A nanobody binding this site on the glutamine amidotransferase of an unclassified Cenarchaeum has to cover an uneven, mixed surface. The last helix of the target exposes aliphatic side chains beside a glutamate, the chain ends in a phenylalanine, and a neighbouring loop presents a proline, a methionine and a pair of asparagines.

The target sequence was: MILSVDNGSRYTDRLLDYLCTLNVNFETQQPPKVDTDKLHVYSSFILSGRRSNNNHTNRINSQIIHFAITHNRPLLGICYGAEMLALTMGGTIRRMQQPVYGDIQVQVTQNNPLCMHDISVFESHSYEISTIPPPLTSVGSSATCHNEIIRYGDTMVFGVQFHPEMSPDGLSLIEQFLVVEQF

The starting nanobody was: QVQLVESGGGLVQAGGSLRLSCAASGRTSGIDIMGWFRQAPGKERESVAAIQWENGFTHYADSVKGRFTISRDNSKNTVYLQMNSLKPEDTAVYYCAALVRLSSSTFDLKKYWGQGTQVTVSS

Here is the predicted structure of the unmutated complex.
């Protein structure tokens, strides 16, 4: 069963509607309701974007990321979720001089299991992932942001700075995550 | 339905090599991933290696990285596992698995298993 963590993204309904359309087995929880002692019941995790800074939300998402890495569980961090992946593993984020909003081209920079070709995706963010330490790597970039897609080692733990739920190429990336997750 | 048939198992001395094969037959057009799992006596079945069918991307367990290589022949719907530098701890029944999309219009996946082939590595 997938745990979809609702961190308060404006785009949560699009994500959940898509997962329902695919008829996958998932549960949705907001951070205050997540029981971090029972994460072992989930096979994989999706971390949404968010609207406001909250220390409790940051702590819960970081604990989920640590659990997924330690127990070799697939994880997809979306926007804020990708930033939390970077921060949790010792990276940094920084405020961009100009926010990104709208459709953008993301180029694949390393062969990876989620994304095999350049994609057009929707972005809405004011921060970027600025540094990532090994074994985090950048596997996709854009003209405005070098760390559009990050991956932890050779695992199925990924972060995407864009909102994949908001475009056809992004939905295909989510579907690919779900295919590999179920094997 | 898909049928998976493994071959190539056997007895080998530590440091040796074996090559496993798995041929898929039946309704194979929907194969998304094929790969290998193994199960030692008294242990849970674990993932060994997998290959994504369309793009050829490969996955390996940490315990076999650098020693095992998964490959495919799309024209024969066959996956191979080249096992080099074998160790006694590689002793297990090796199972082929395929994840198959049952419909082009829905997200409906089914996992198929082979019968297993024994690999025994003597010290």
């Amino acid at each position: 069963m997938i745990l979809s963590v609702d961190n308060g993204s404006r785009y949560t309904d699009r994500l959940l509607d898509y997962l329902c359309t695919l008829n996958v087995n998932f549960e949705t929880q907001q951070p205050p309701k997540v029981d971090t002692d029972k994460l072992h019941v989930y096979s994989s995790f999706i971390l949404s974007g968010r609207r406001s800074n909250n220390n409790h939300t940051n702590r819960i998402n970081s604990q989920i990321i640590h659990f997924a890495i330690t127990h070799n569980r697939p994880l997809l961090g979306i926007c804020y979720g990708a930033e939390m992946l970077a921060l949790t593993m010792g990276g940094t984020i920084r405020r961009m001089q100009q926010p990104v909003y709208g459709d953008i081209q993301v180029q694949v920079t390393q062969n990876n299991p989620l994304c095999m070709h350049d994609i057009s995706v929707f972005e809405s963010h004011s921060y970027e992932i600025s540094t990532i330490p090994p074994p985090l790597t950048s596997v996709g970039s854009s003209a405005t942001c070098h760390n559009e897609i990050i991956r932890y080692g050779d695992t199925m733990v990924f972060g995407v700075q864009f909102h994949p739920e908001m475009s056809p190429d992004g939905l295909s990336l989510i579907e690919q995550f779900l295919v590999v997750e179920q094997f | 339905q898909v049928q998976l048939v493994e071959s190539g198992g056997g007895l080998v001395q530590a440091g040796g090599s074996l090559r496993l094969s798995c041929a898929a037959s039946g309704r194979t057009s929907g194969i998304d991933i094929m790969g290998w799992f193994r199960q030692a006596p008294g242990k849970e079945r674990e993932s060994v290696a997998a290959i994504q069918w369309e793009n050829g991307f490969t996955h390996y367990a940490d315990s076999v990285k650098g020693r095992f290589t998964i490959s495919r022949d799309n024209s024969k719907n066959t996956v191979y596992l080249q096992m080099n530098s074998l160790k006694p701890e590689d002793t297990a029944v090796y199972y082929c698995a395929a994840l198959v999309r049952l419909s082009s219009s829905t997200f409906d996946l089914k996992k198929y298993w082979g019968q297993g082939t024994q690999v025994t590595v003597s010290s």

Residues are numbered sequentially along each chain, not by an antibody scheme. All structures and binding changes came from a model's predictions for each variant, and none was measured.

At the start, the binder's I33, F37, A50, A97, L99 and K111 surrounded the target's terminal F183. CDR1 and CDR3 covered target V179 on the helix, while CDR2 lay against the loop around target P113. Each mutant was compared with its parent, the best design up to that point.

The first substitution, D32Y in CDR1, was predicted to impair binding. Tyrosine touched target V179 just as aspartate had. Elsewhere, binder Q52 gained a hydrogen bond to target Q176 and binder H59 left target P113, suggesting that accommodating the ring shifted CDR2.

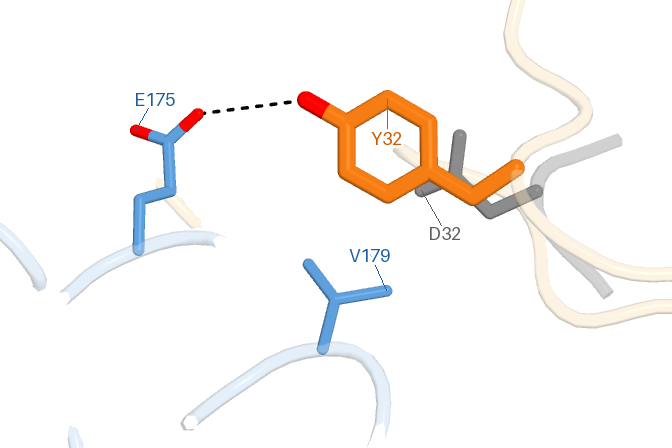
D32Y beside target E175 and V179, with the old side chain in gray, the new one in orange and target residues in blue. The close-ups each come from a single predicted structure, whose polar contacts are dashed; the text counts only contacts that most of the models share.

With N55D in CDR2, the modelled interface improved, and this mutant became the parent. Both side chains rested against target M116, so the contacts did not explain the gain. As they are nearly the same shape, the added negative charge may have been responsible.

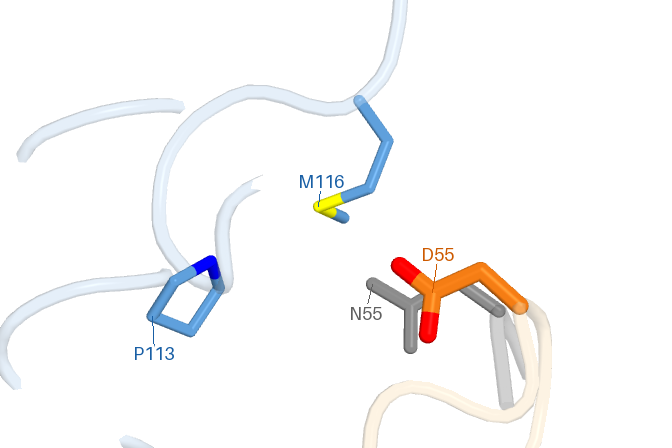
N55D with target P113 and M116.

R101V in CDR3 was predicted to destabilize the complex severely. Arginine had formed a salt bridge with target E175, and with valine the nanobody could not be placed reliably. A short, neutral side chain presumably lacked both the reach and the charge to engage the glutamate.

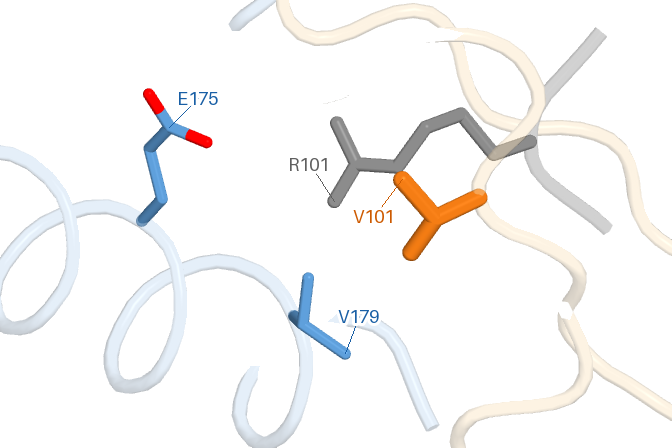
R101V with target E175 and V179.

The CDR2 mutant F57Q was expected to be a much weaker binder. The phenylalanine had lain across target N111, N112 and P113, whereas glutamine gave no dependable binding arrangement. Aromatic rings pack well against proline, and a flexible amide probably could not replace that flat surface.

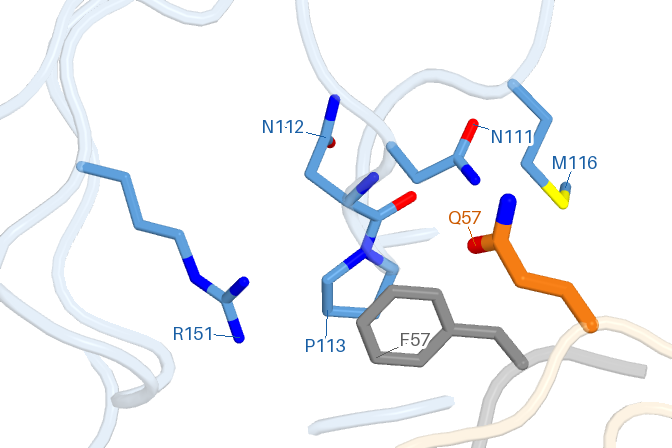
F57Q beside target N111, N112 and P113.

The modelled interface deteriorated with L99I in CDR3. Leucine had touched target V179 and F183, while isoleucine kept F183 but exchanged V179 for Q182. The surroundings shifted too: binder K111 moved its hydrogen bond from the backbone of target F183 to that of Q182, and binder I33 lost target V180. New contacts from binder S47 and H59 did not compensate. Branching closer to the backbone apparently fitted this space less well.

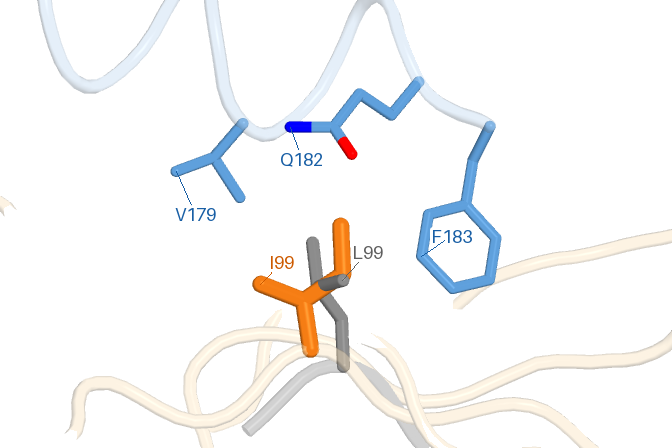
L99I with target V179, Q182 and F183.

F107W, also in CDR3, was predicted to impair binding greatly. Phenylalanine had nestled among target L22, V24, E175, L178 and V179, and with tryptophan the position of the nanobody became uncertain. The larger indole was likely too big for this mostly hydrophobic patch.

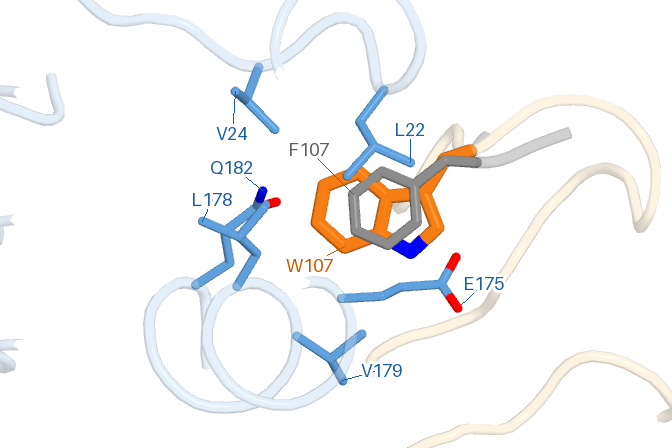
F107W among target L22, V24, E175, L178 and V179.

In CDR1, I33F made the modelled interface deteriorate sharply. Isoleucine had contacted target V179, V180 and F183, but the mutant yielded no trustworthy complex. Since both residues are hydrophobic, the bulk and rigidity of the ring were the likely problem.

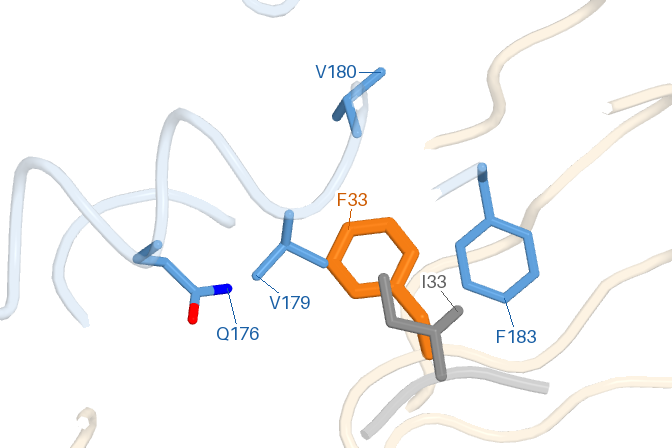
I33F with target Q176, V179, V180 and F183.

L99A was predicted to destabilize the complex markedly. Alanine still touched target F183 but no longer reached V179. Binder I33, H59 and F107 also lost their contacts with target V180, P113 and V24, respectively, despite new contacts around the target's terminus. Together with L99I, this suggested that leucine helped seat the binder by spanning V179 and F183.

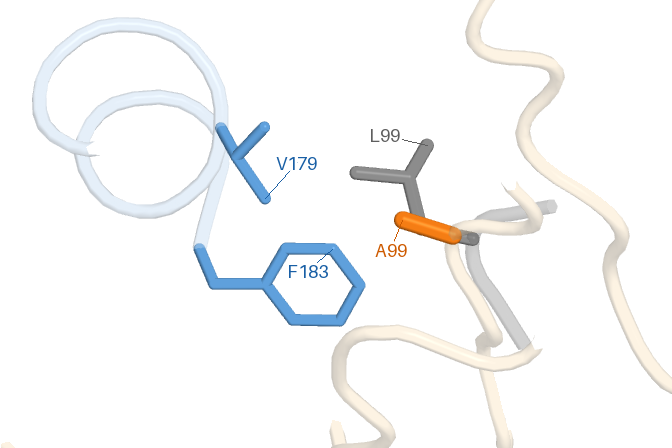
L99A with target V179 and F183.

Back in CDR2, D55F was expected to give a weaker binder. The ring lay against target M116, as aspartate had, and gained no new partner. The contacts left the decline unexplained, though the loss of the charge may have mattered.

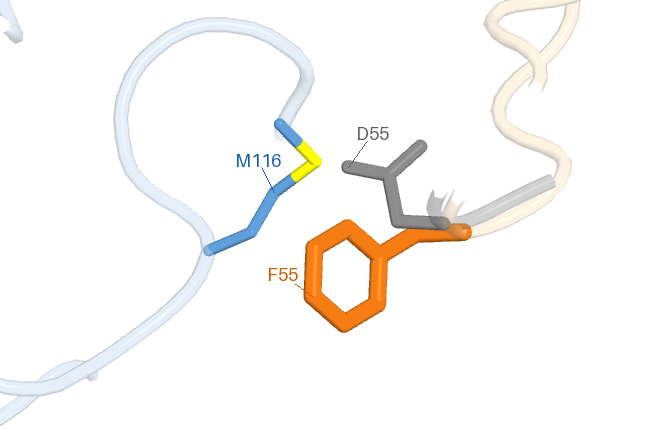
D55F next to target M116.

K111W in CDR3 was predicted to impair binding severely. Lysine had both packed against target F183 and donated a hydrogen bond to its backbone, and the tryptophan mutant had no well-defined placement. A rigid indole probably could not do both jobs, and it also removed a positive charge near the target's C-terminus.

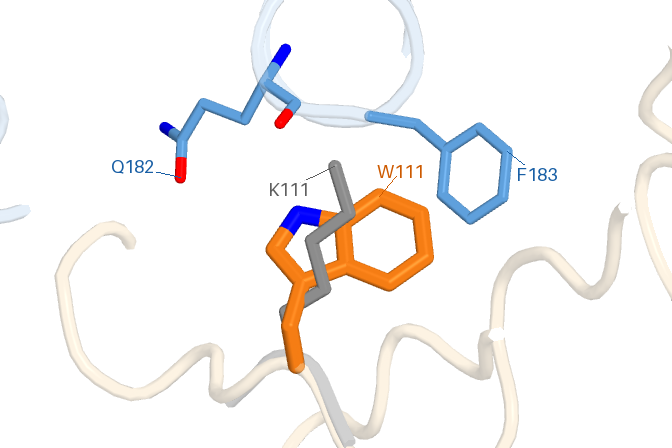
K111W, laid onto the parent's pose, with target Q182 and F183.

I33M was predicted to stabilize the complex and was carried forward alongside N55D. Methionine touched the same target residues as isoleucine, V179, V180 and F183, so no new partner accounted for the gain. Its flexible, unbranched chain may have settled between them more comfortably than either isoleucine or phenylalanine.

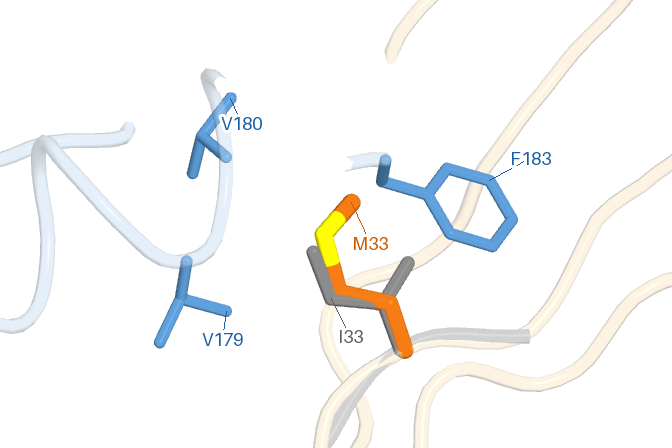
I33M with target V179, V180 and F183.

The modelled interface deteriorated greatly with Q52Y in CDR2. Glutamine had rested on target P113 and hydrogen-bonded to its backbone, whereas tyrosine left the binding mode unresolved. Tyrosine can also donate a hydrogen bond, but its ring probably could not deliver the hydroxyl to the same spot.

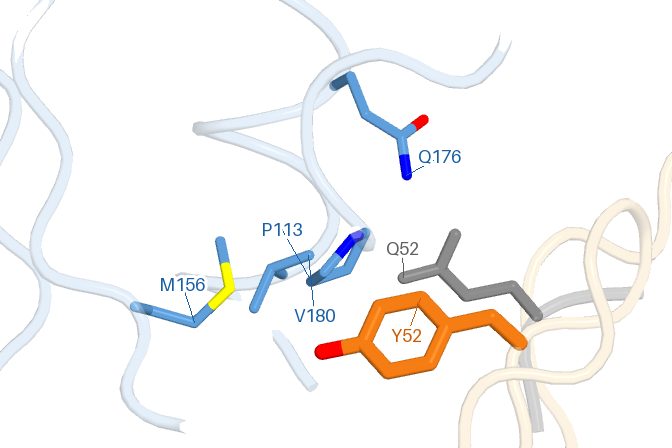
Q52Y among target P113, M156, Q176 and V180.

D32L was predicted to improve binding, and it joined I33M and N55D in the parent. The contact was still with target V179, but an aliphatic side chain now met the valine in place of a carboxylate. That plausibly lowered the cost of shedding water without bringing in the bulk of tyrosine.

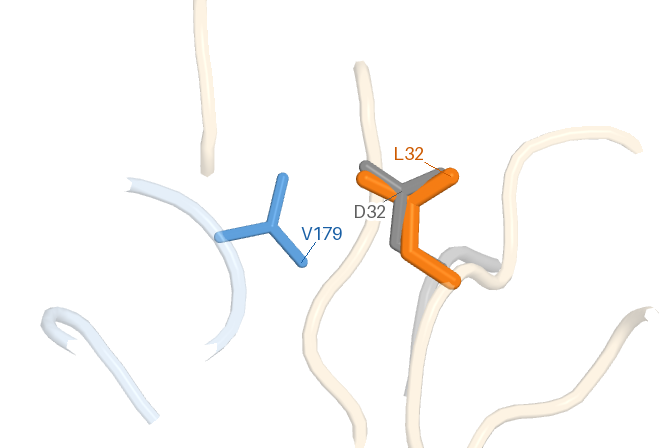
D32L next to target V179.

The D55M mutant was expected to be a far weaker binder. Methionine kept target M116 and added P113, while binder Q52 and H59 picked up target V180 and M156, respectively. The extra packing did not explain the outcome. Taken with the asparagine and phenylalanine variants, it suggested that this position preferred a small, acidic side chain.

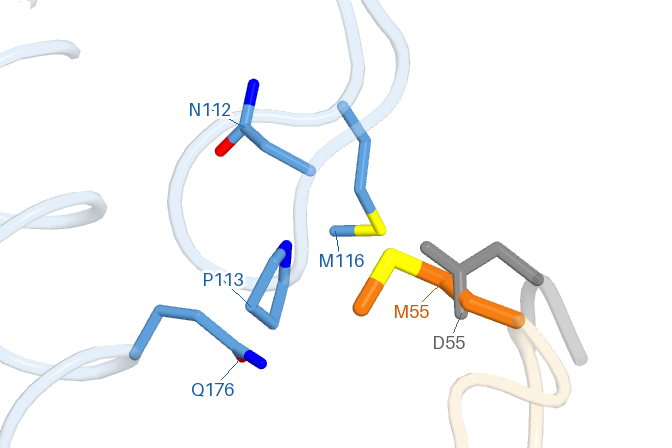
D55M with target N112, P113, M116 and Q176.

A97L, at the base of CDR3, was predicted to destabilize the complex strongly. Leucine touched target F183 as alanine had, but binder K111 lost both its packing and its hydrogen bond to that residue. The larger side chain seemed to crowd the pocket that received the terminal ring.

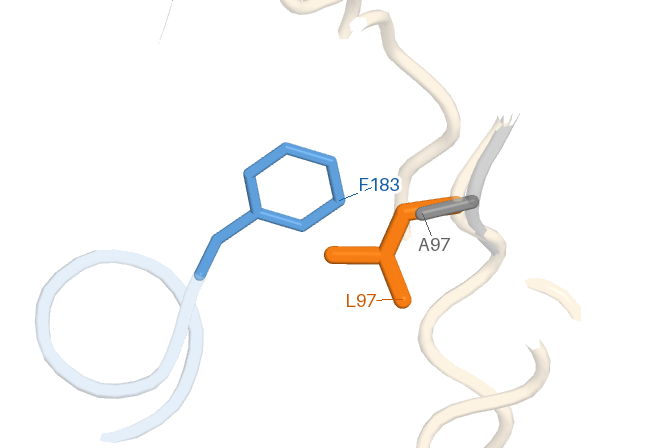
A97L next to target F183.

With L32H, the modelled interface deteriorated steeply. Leucine had leaned on target V179, and histidine gave no convincing docked structure. A polar ring was probably a poor match for the valine, in keeping with the earlier result for tyrosine.

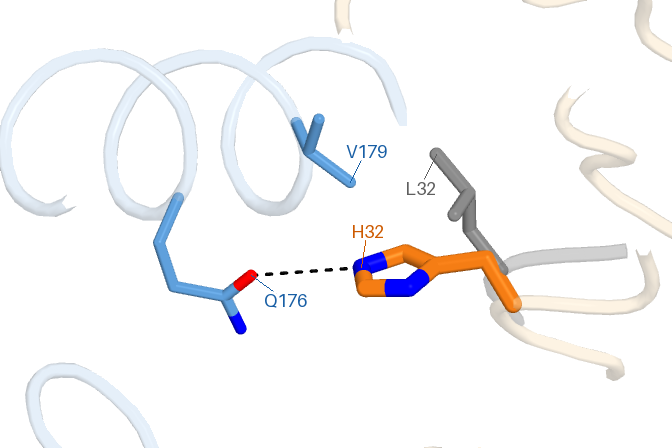
L32H with target Q176 and V179.

The best design combined D32L, I33M and N55D. Its interface was modelled with confidence, and it was expected to be a much stronger binder than the starting nanobody.

Its sequence was: QVQLVESGGGLVQAGGSLRLSCAASGRTSGILMMGWFRQAPGKERESVAAIQWEDGFTHYADSVKGRFTISRDNSKNTVYLQMNSLKPEDTAVYYCAALVRLSSSTFDLKKYWGQGTQVTVSS

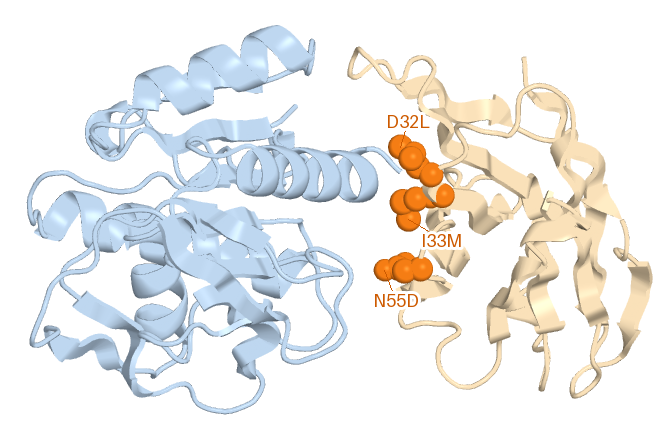
The final complex, with the target in pale blue, the binder in pale orange and the side chains that differ from the start as orange spheres.

Overall, the predictions favored a closely fitted hydrophobic surface around target V179, V180 and F183. On the binder, that meant leucine at 32, flexible methionine at 33, leucine at 99 and a small alanine at 97, with F107 covering the adjacent patch by target L22 and V24. Along the target's P113 loop, they favored an aromatic face at binder position 57 and aspartate at 55. They also favored keeping the binder's polar anchors: R101 for the salt bridge to target E175, and Q52 and K111 for hydrogen bonds to the target backbone at P113 and F183.

The predictions argued against introducing rings at binder positions 32, 33, 52 and 111, enlarging 97 or 107, shortening or rebranching 99, and making 55 hydrophobic. What they rewarded on this target was a better match of shape and polarity at existing contacts, with little change in side-chain size.